Changes to a helical minibinder against a RES domain-containing protein

The surface this binder covers is a mostly nonpolar helix on the target, together with the loop that follows it and two further loop segments alongside. Carbon-rich side chains dominate the middle, while polar groups, an acidic residue and exposed backbone offer hydrogen bonds around the edges. The target is a RES domain-containing protein from Rhodanobacter, and the sequence shown may be only one domain of it. The binder is a 92-residue minibinder that meets this surface with two of its helices. Nothing here was measured at the bench: the structures and the effects on binding are all computed.

Target sequence: MRLWRLSRHASLDGRGGLFAAGRWHSQGRPVLYTATSPSGALVEVLVHLDVEPQEIPDGYRLLGVDVPDDAMNDARGEPMVGRSPNLDGSRALGDAWLRGCDSLLCRVPSAIISHTDNVLINPAHPDMTKVVLSIDEPFTFDGRLLGVVE

Starting binder sequence: GEEEEEEEEVEEEVARMLRALRRLLRRYIKKIDRVKSKSERLKRLRRIAAMINAVLDLMEEEYGGISEPVAEAIRNFREYLEGIEREFRRRQ

Modelled complex:
């Protein structure tokens, strides 16, 4: 199964989690946030740009991350609390899942797209060796140029 | 049949994405209206429009061939975005 991430870093180590907290983790824990579609991944980035309104960002890459189908079937931590936990609650749940290391993947609700799940990947899980970065392409916000020059 | 159910699921997924984009656009416009510089307001409008168009381009690539309602919904949102840009520029 292919998951999608828009990031400045073409790496699967989740090191961004060491330096910044997210909705589902406290600062200091490696974690990968992915979406089930490229457009979903981009929408999630737009939320972060709202916090830091700058010029159109450059250096982003569209990443396709392949995970084993049985890892998706075994994904635990379905939305563990209803779709409206406060930020402290969602971080506590994500931190517990990362610390417990019980599954490679965790499905979490999107805060942006109603009735839609995103997928977290725990880089510390033993099955991380089965995760493959299969797509790594430059991404620009001028979509008419995405397929022209490369 | 199963194809019709699959198309309906995609149509609903696209509708959810477009509603999310509409809410994000409205939120950004409110923030842009608070910026004092006219030239900076127009620059930020172009930035958010470019970002939303990038999402619509990906959605069209992902879903645009599934059904005419999907293609029409994406096309209507592009027109809506253009209308927002025109209205914003007019009132500057």
């Amino acid at each position: 199964m292919r998951l999608w991430r828009l990031s400045r870093h073409a790496s699967l180590d989740g090191r961004g989690g060491l330096f910044a907290a997210g909705r589902w983790h406290s600062q200091g824990r490696p974690v990968l946030y992915t979406a089930t579609s490229p457009s979903g991944a981009l929408v999630e980035v737009l939320v972060h740009l709202d916090v830091e309104p700058q010029e159109i960002p450059d250096g982003y890459r569209l990443l396709g991350v392949d995970v084993p189908d049985d890892a998706m079937n075994d994904a635990r931590g379905e939305p563990m609390v209803g779709r409206s936990p406060n930020l402290d609650g969602s971080r506590a749940l994500g931190d517990a899942w990362l610390r417990g290391c019980d599954s490679l993947l965790c499905r979490v609700p999107s805060a942006i797209i109603s009735h839609t799940d995103n997928v977290l990947i725990n880089p510390a899980h033993p099955d991380m060796t089965k995760v493959v970065l299969s797509i790594d392409e430059p991404f620009t916000f001028d979509g008419r140029l995405l397929g022209v020059v490369e | 049949g199963e194809e019709e159910e699959e198309e309906e699921e995609v149509e609903e997924e696209v509708a959810r994405m477009l509603r999310a984009l509409r809410r994000l656009l409205r939120r950004y416009i409110k923030k842009i209206d608070r910026v004092k510089s006219k030239s900076e307001r127009l620059k930020r409008l172009r930035r958010i429009a470019a970002m939303i168009n990038a999402v619509l381009d990906l959605m069209e690539e992902e879903y645009g061939g599934i059904s005419e309602p999907v293609a029409e919904a994406i096309r209507n949102f592009r027109e809506y975005l253009e209308g927002i840009e025109r209205e914003f520029r007019r009132r500057q």

In the starting model, binder residues Met17, Ala20 and Leu24 on the first helix and Met51, Val55 and Leu58 on the second form a nonpolar seam against the target's helix and nearby loops. Around it, the binder's Arg16, Arg23, Tyr28 and Glu62 make hydrogen bonds, and Arg44 and Arg47 lie over the target loop at Pro53 to Ile56. Each candidate below is compared with the template, meaning the best design up to that point.

1. Mutant Met17 to Ala; the target binding is predicted to be greatly diminished, so the template stays unchanged. Met17, on the binder's first helix, rests against the target's Ser39, Val43 and Ile113. Alanine keeps only a faint contact with Ile113. The binder's Arg47 picks up a hydrogen bond to the backbone of the target's Pro53, which evidently does not compensate. The likely reason is lost nonpolar contact, since alanine is much smaller than methionine.

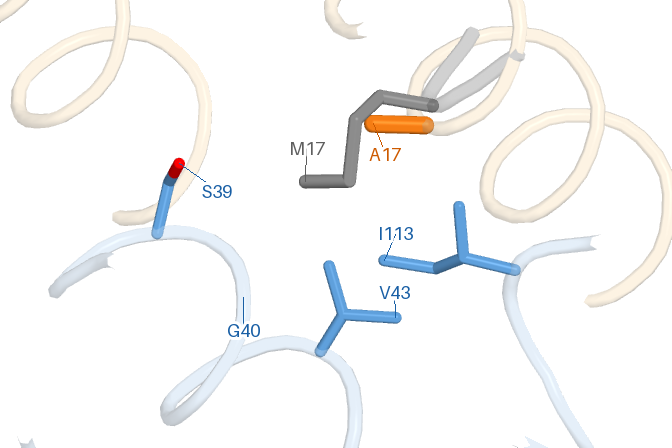
Met17 to Ala, with the old side chain in gray, the new one in orange and target residues Ser39, Gly40, Val43 and Ile113 in blue. Each close-up shows one of several predicted models, with close polar atoms joined by dashes; the text goes by what most predictions agree on, which may be fewer bonds.

2. Annotation for Arg47 to Lys with Glu62 to Lys: strongly affinity-reducing, by prediction. The template is kept. Both positions are on the binder's second helix. Arg47 lies against the target's Gln54, Glu55 and Ile56; Glu62 touches Pro38 and Ser39 and hydrogen-bonds to Ser39, including its backbone. The model does not place either new lysine reliably, so their contacts cannot be read. Reversing the charge at 62 may well cost the Ser39 bonds, but the two changes came together and their shares cannot be separated.

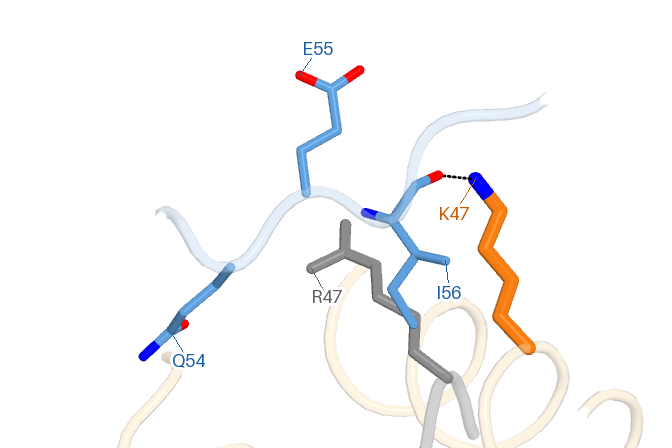
Close-up of Arg47 to Lys, with target residues Gln54, Glu55 and Ile56.

3. Met51 to Val on the target: a probable impairment, clear but not extreme in the predictions. The template carries on as before. Met51, in the middle of the binder's second helix, reaches the target's Leu46, Leu49, Pro57 and Phe141. Valine holds on to Leu46 and Phe141 but loses Leu49 and Pro57. Arg47 gains contacts with Pro53, again without rescuing the candidate. Valine is nonpolar too, so the shortfall is probably one of size.

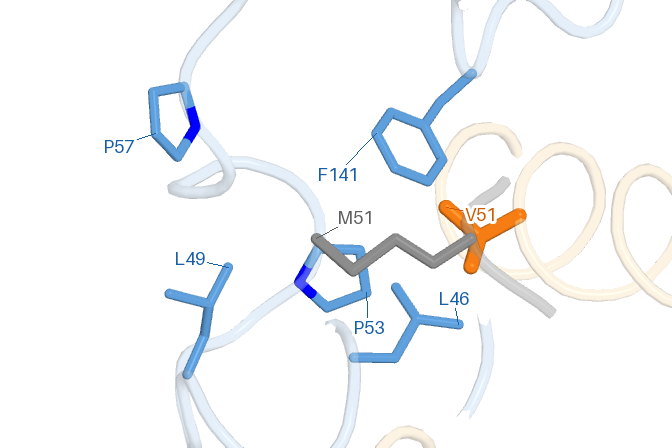
Close-up of Met51 to Val, with target residues Leu46, Leu49, Pro53, Pro57 and Phe141.

4. The Tyr28 to Lys variant's affinity for the target is predicted to be close to that of the template, which therefore keeps its tyrosine. Residue 28 is on the binder's first helix, where Tyr28 hydrogen-bonds to the backbone of the target's Leu46. Lysine makes the same bond, and the binder's Met51 gains a contact with Ile56. Preserving that one polar contact probably explains why so different a side chain changes little.

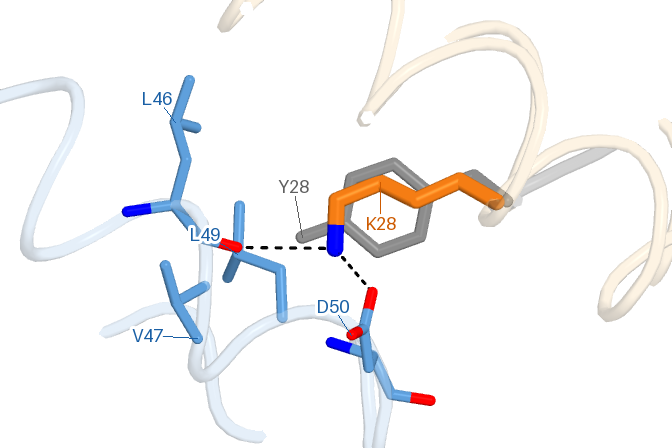
Close-up of Tyr28 to Lys, with target residues Leu46, Val47, Leu49 and Asp50.

5. Following Arg16 to Asp, this binder is predicted to bind the target more tightly, and the change is carried forward. Arg16, on the first helix, bonds to the backbone of the target's Ser114 and to Thr116, and touches His115. Aspartate has fewer contacts: it rests on Ser114 and hydrogen-bonds to His115. The gain therefore does not come from contact number. An acidic group beside a histidine is a plausible reason, though only an inference.

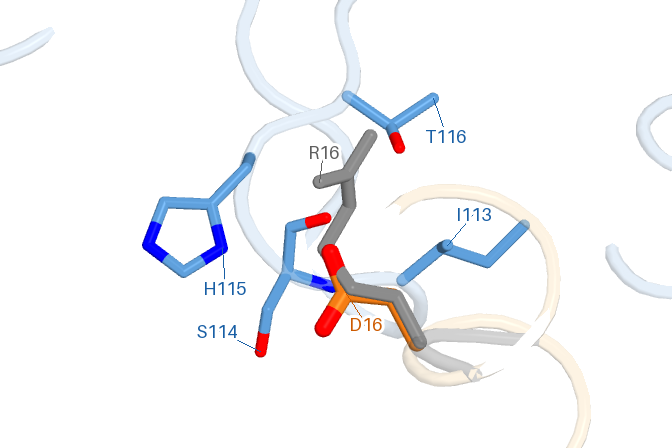
Close-up of Arg16 to Asp, with target residues Ile113, Ser114, His115 and Thr116.

6. Mutant Arg47 to Val; the target binding is predicted to be enhanced, and valine joins the template. In the current model Arg47, on the second helix, touches the target's Gln54 and Ile56. Valine sits against Pro53, Glu55 and Ile56, while the binder's Ile48 gains contact with Pro53 and Ala54 with Phe141. A compact nonpolar side chain probably suits the proline and isoleucine here better than a long charged one.

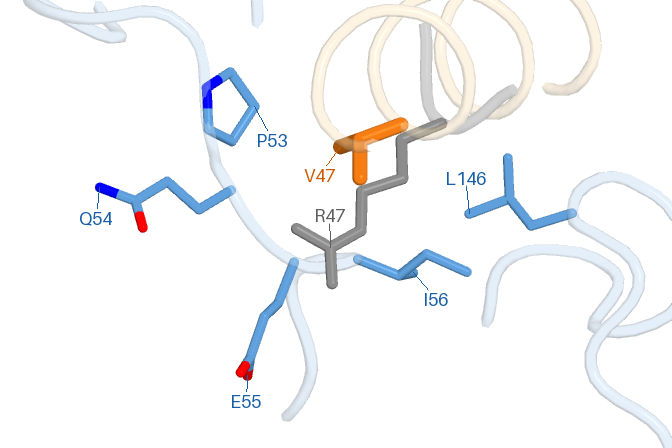
Close-up of Arg47 to Val, with target residues Pro53, Gln54, Glu55, Ile56 and Leu146.

7. Annotation for Tyr28 to Lys with Asn53 to Arg: affinity-enhancing, by prediction. Both changes enter the template. Lys28 now bonds to the backbone of the target's Leu46 and Leu49 and forms a salt bridge with Glu52. The binder's Lys31 also pairs with Glu52, whereas Arg44 gives up its salt bridge there. Residue 53, on the second helix, has no steady target contact before or after. Opposite charges at Glu52 offer a likely reason, yet Tyr28 to Lys alone made little difference in an earlier template, so the credit remains unassigned.

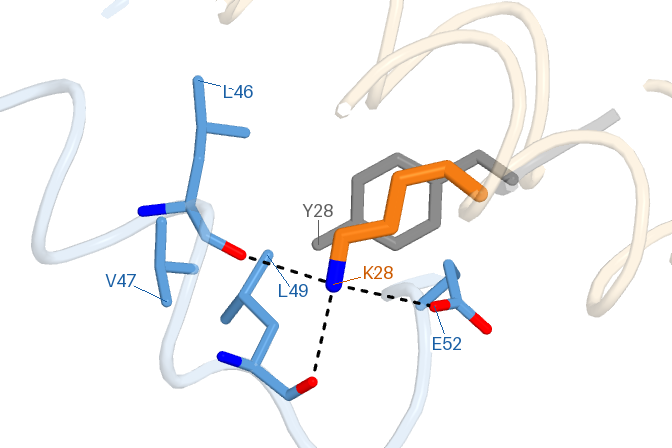
Close-up of Tyr28 to Lys, with target residues Leu46, Val47, Leu49 and Glu52.

8. Lys43 to Ala on the target: a probable wash, according to the predictions, and the template keeps Lys43. This residue is near the start of the binder's second helix and touches only the target's Gln54. Alanine touches it as well. With no salt bridge or hydrogen bond recorded for the lysine, there is probably little to lose by shortening it.

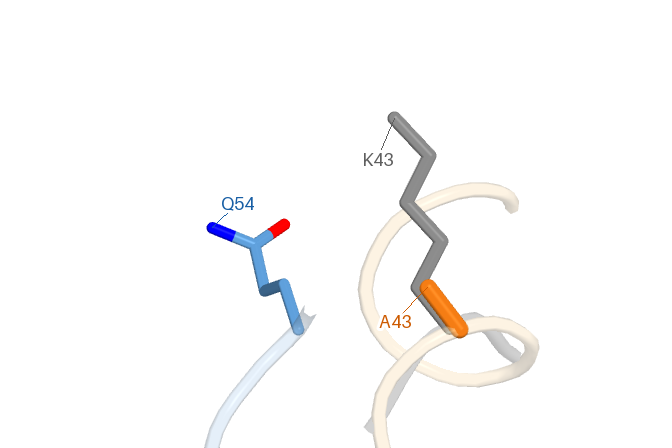
Close-up of Lys43 to Ala, with target residue Gln54.

9. The Ala20 to Ile, Asp57 to Asn variant's affinity for the target is predicted to be far lower than that of the template, which stands. Residue 20, on the first helix, touches the target's Ile112 and Ile113 with either side chain. Residue 57, on the second, has no steady target contact in either form. Elsewhere, Asp16 loses Ser114 and Arg23 loses its bond to the backbone of Ile112. The bulkier isoleucine may disturb these neighbors, but the pairing leaves that open.

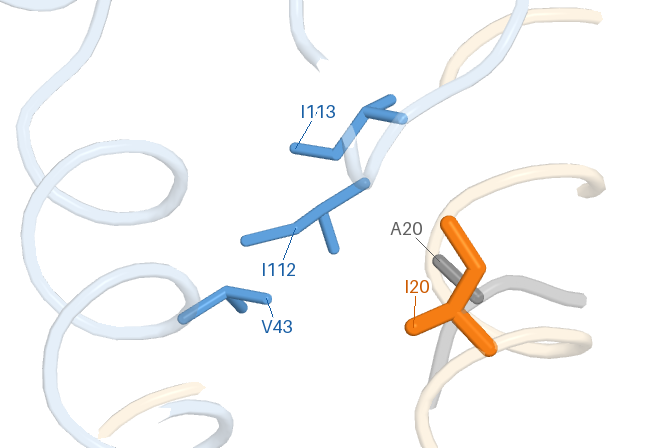
Close-up of Ala20 to Ile, with target residues Val43, Ile112 and Ile113.

10. Following Lys43 to Arg with Glu62 to Ala, this binder is predicted to bind the target much less tightly, and neither change is kept. Both are on the second helix. Arg43 trades the contact with Gln54 for faint ones with Val51, Glu52 and Pro53. Ala62 loses Pro38, Ser39 and both hydrogen bonds to Ser39. Lys28 also loses its salt bridge with Glu52. Alanine cannot replace glutamate's polar contacts, a probable part of the cost, though the changes were not tested apart.

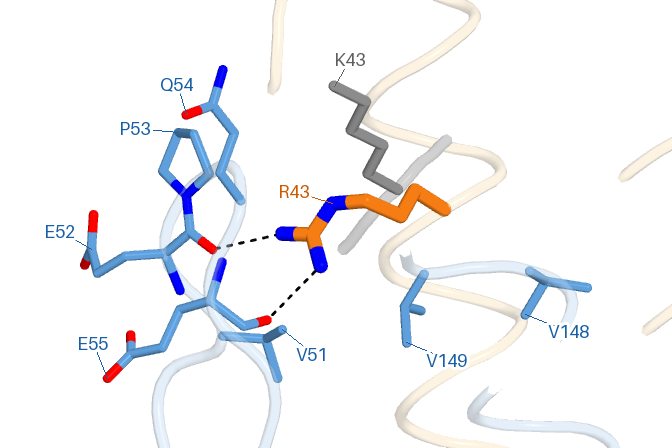
Close-up of Lys43 to Arg, with target residues Val51, Glu52, Pro53, Gln54, Glu55, Val148 and Val149.

11. Mutant Arg23 to Gln; the target binding is predicted to be preserved, and the template retains Arg23. On the binder's first helix, Arg23 hydrogen-bonds to the backbone of the target's Ile112. Glutamine, shorter and uncharged, has only a slight contact there. The loss of a hydrogen bond would suggest a penalty, and the contacts do not explain why none appears.

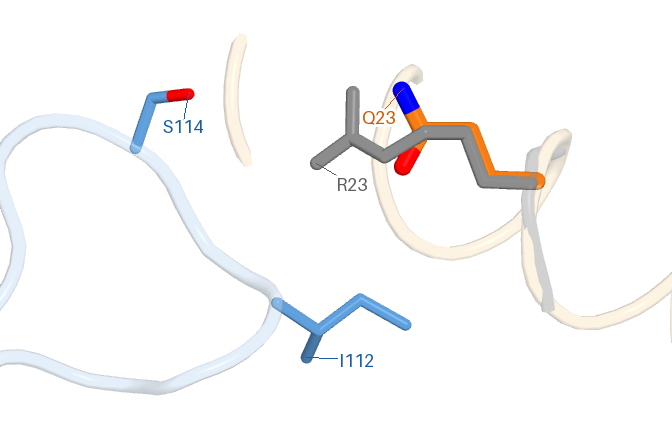
Close-up of Arg23 to Gln, with target residues Ile112 and Ser114.

12. Annotation for Leu58 to Gln: affinity-neutral, by prediction, so the template keeps its leucine. Leu58, on the second helix, rests against the target's Pro38, Ser39, Leu42 and Phe139. Glutamine keeps the first three and loses Phe139. Met59 gains a hydrogen bond from its own backbone to Ser39, while Lys28 and Lys31 lose polar contacts. Glutamine is similar in size to leucine, which may be why most of the contact survives.

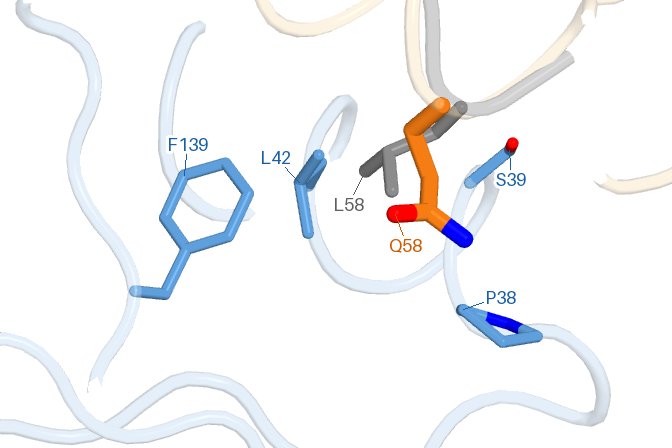
Close-up of Leu58 to Gln, with target residues Pro38, Ser39, Leu42 and Phe139.

13. Glu40 to Asp with Lys43 to Asn on the target: a probable wash in the predictions, leaving the template as it is. Both residues are near the start of the second helix and touch the target's Gln54. Asp40 keeps that contact and adds a hydrogen bond to Gln54, whereas Asn43 has only slight contact with Pro53 and Gln54. A small gain may offset a small loss, but the pair cannot show this directly.

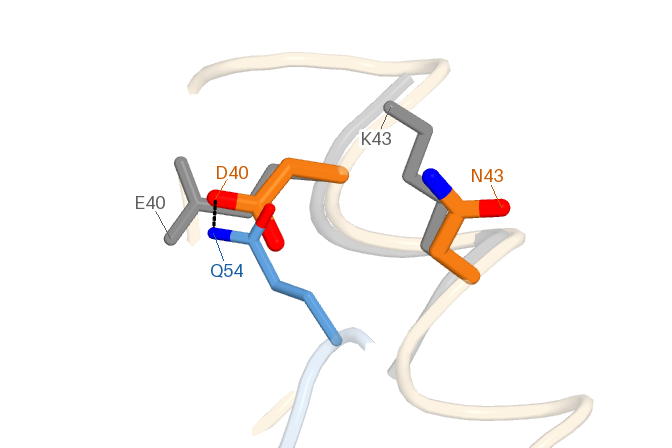
Close-up of Glu40 to Asp and Lys43 to Asn, with target residue Gln54.

14. The Asp16 to Val, Lys43 to His variant's affinity for the target is predicted to be far lower than that of the template, which is retained. Val16, on the first helix, still touches the target's Ser114 but loses the hydrogen bond to His115. His43, on the second, bonds to the backbone of Gln54. Lys28 also loses its contacts with Glu52. Valine cannot make a side-chain hydrogen bond, a likely contributor, though the histidine's share is unknown.

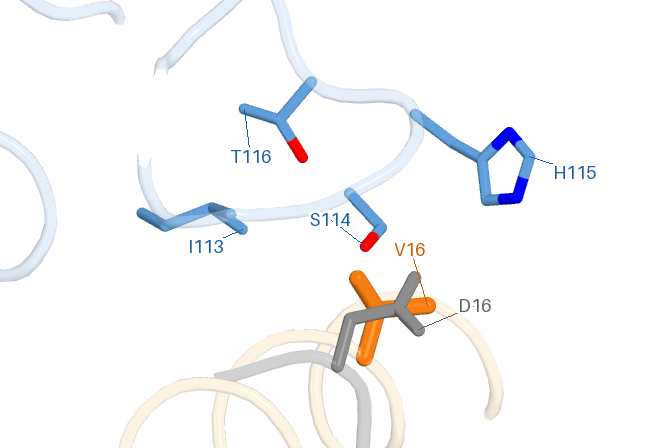
Close-up of Asp16 to Val, with target residues Ile113, Ser114, His115 and Thr116.

15. Following Lys28 to Ser with Glu40 to Leu, this binder is predicted to bind the target less tightly, a plain drop, and the template is unchanged. Ser28, on the first helix, keeps a hydrogen bond and contact with Glu52 but loses the salt bridge and the bonds to the backbone of Leu46 and Leu49. Leu40, on the second, still touches Gln54. Serine is shorter and uncharged, which probably matters, but the leucine may contribute too.

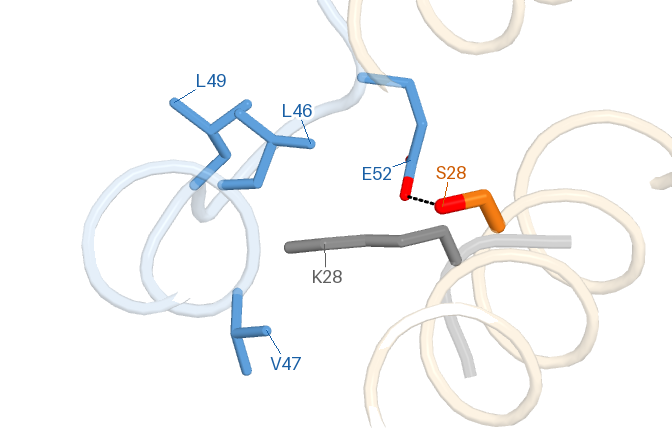
Close-up of Lys28 to Ser, with target residues Leu46, Val47, Leu49 and Glu52.

The best design overall is the template left standing after the last candidate. It carries Arg16 to Asp, Tyr28 to Lys, Arg47 to Val and Asn53 to Arg, and is predicted to bind far better than the starting design.

Final binder sequence: GEEEEEEEEVEEEVADMLRALRRLLRRKIKKIDRVKSKSERLKRLRVIAAMIRAVLDLMEEEYGGISEPVAEAIRNFREYLEGIEREFRRRQ

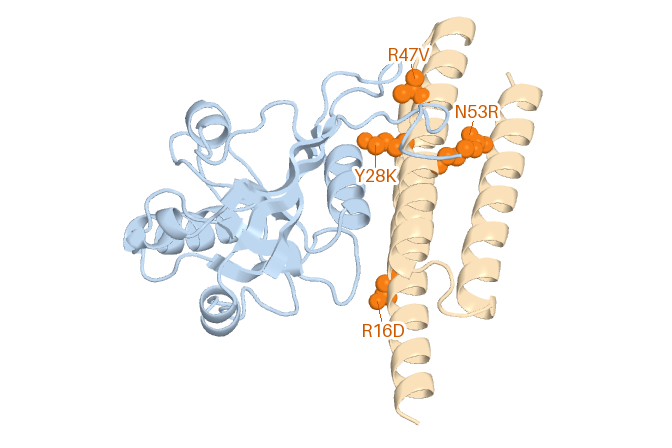
The whole final complex, with the target in pale blue, the binder in pale orange and the side chains that differ from the start as orange spheres.

What the predictions favor for this target is a nonpolar seam with selected polar contacts at its rim. Positions 17 and 51 carry much of the seam and want long, nonpolar methionine; trimming either one is costly. Leu24 and Val55 also line it but were never varied. Position 20 is best left as small alanine, although isoleucine was tried only alongside another change.

Over the target's Pro53 to Ile56 loop, position 47 favors compact, nonpolar valine over arginine. Near His115, position 16 favors aspartate over arginine; valine appeared only in a losing pair. Lysine at 28 suits the backbone of Leu46 and Leu49 and the acidic Glu52, but its benefit was seen only together with Asn53 to Arg. Glu62 is worth keeping for Ser39: both pairs that replaced it fell sharply, though neither isolates its role.

Positions 23 and 58 tolerate glutamine, and 43 tolerates alanine, so they offer room for other needs. A lost contact there is not automatically a lost binder. The main things to avoid are shortening the central methionines, crowding position 20 and giving up the polar contacts at 16 and 62, with the last two cautions held less firmly because those changes came in pairs.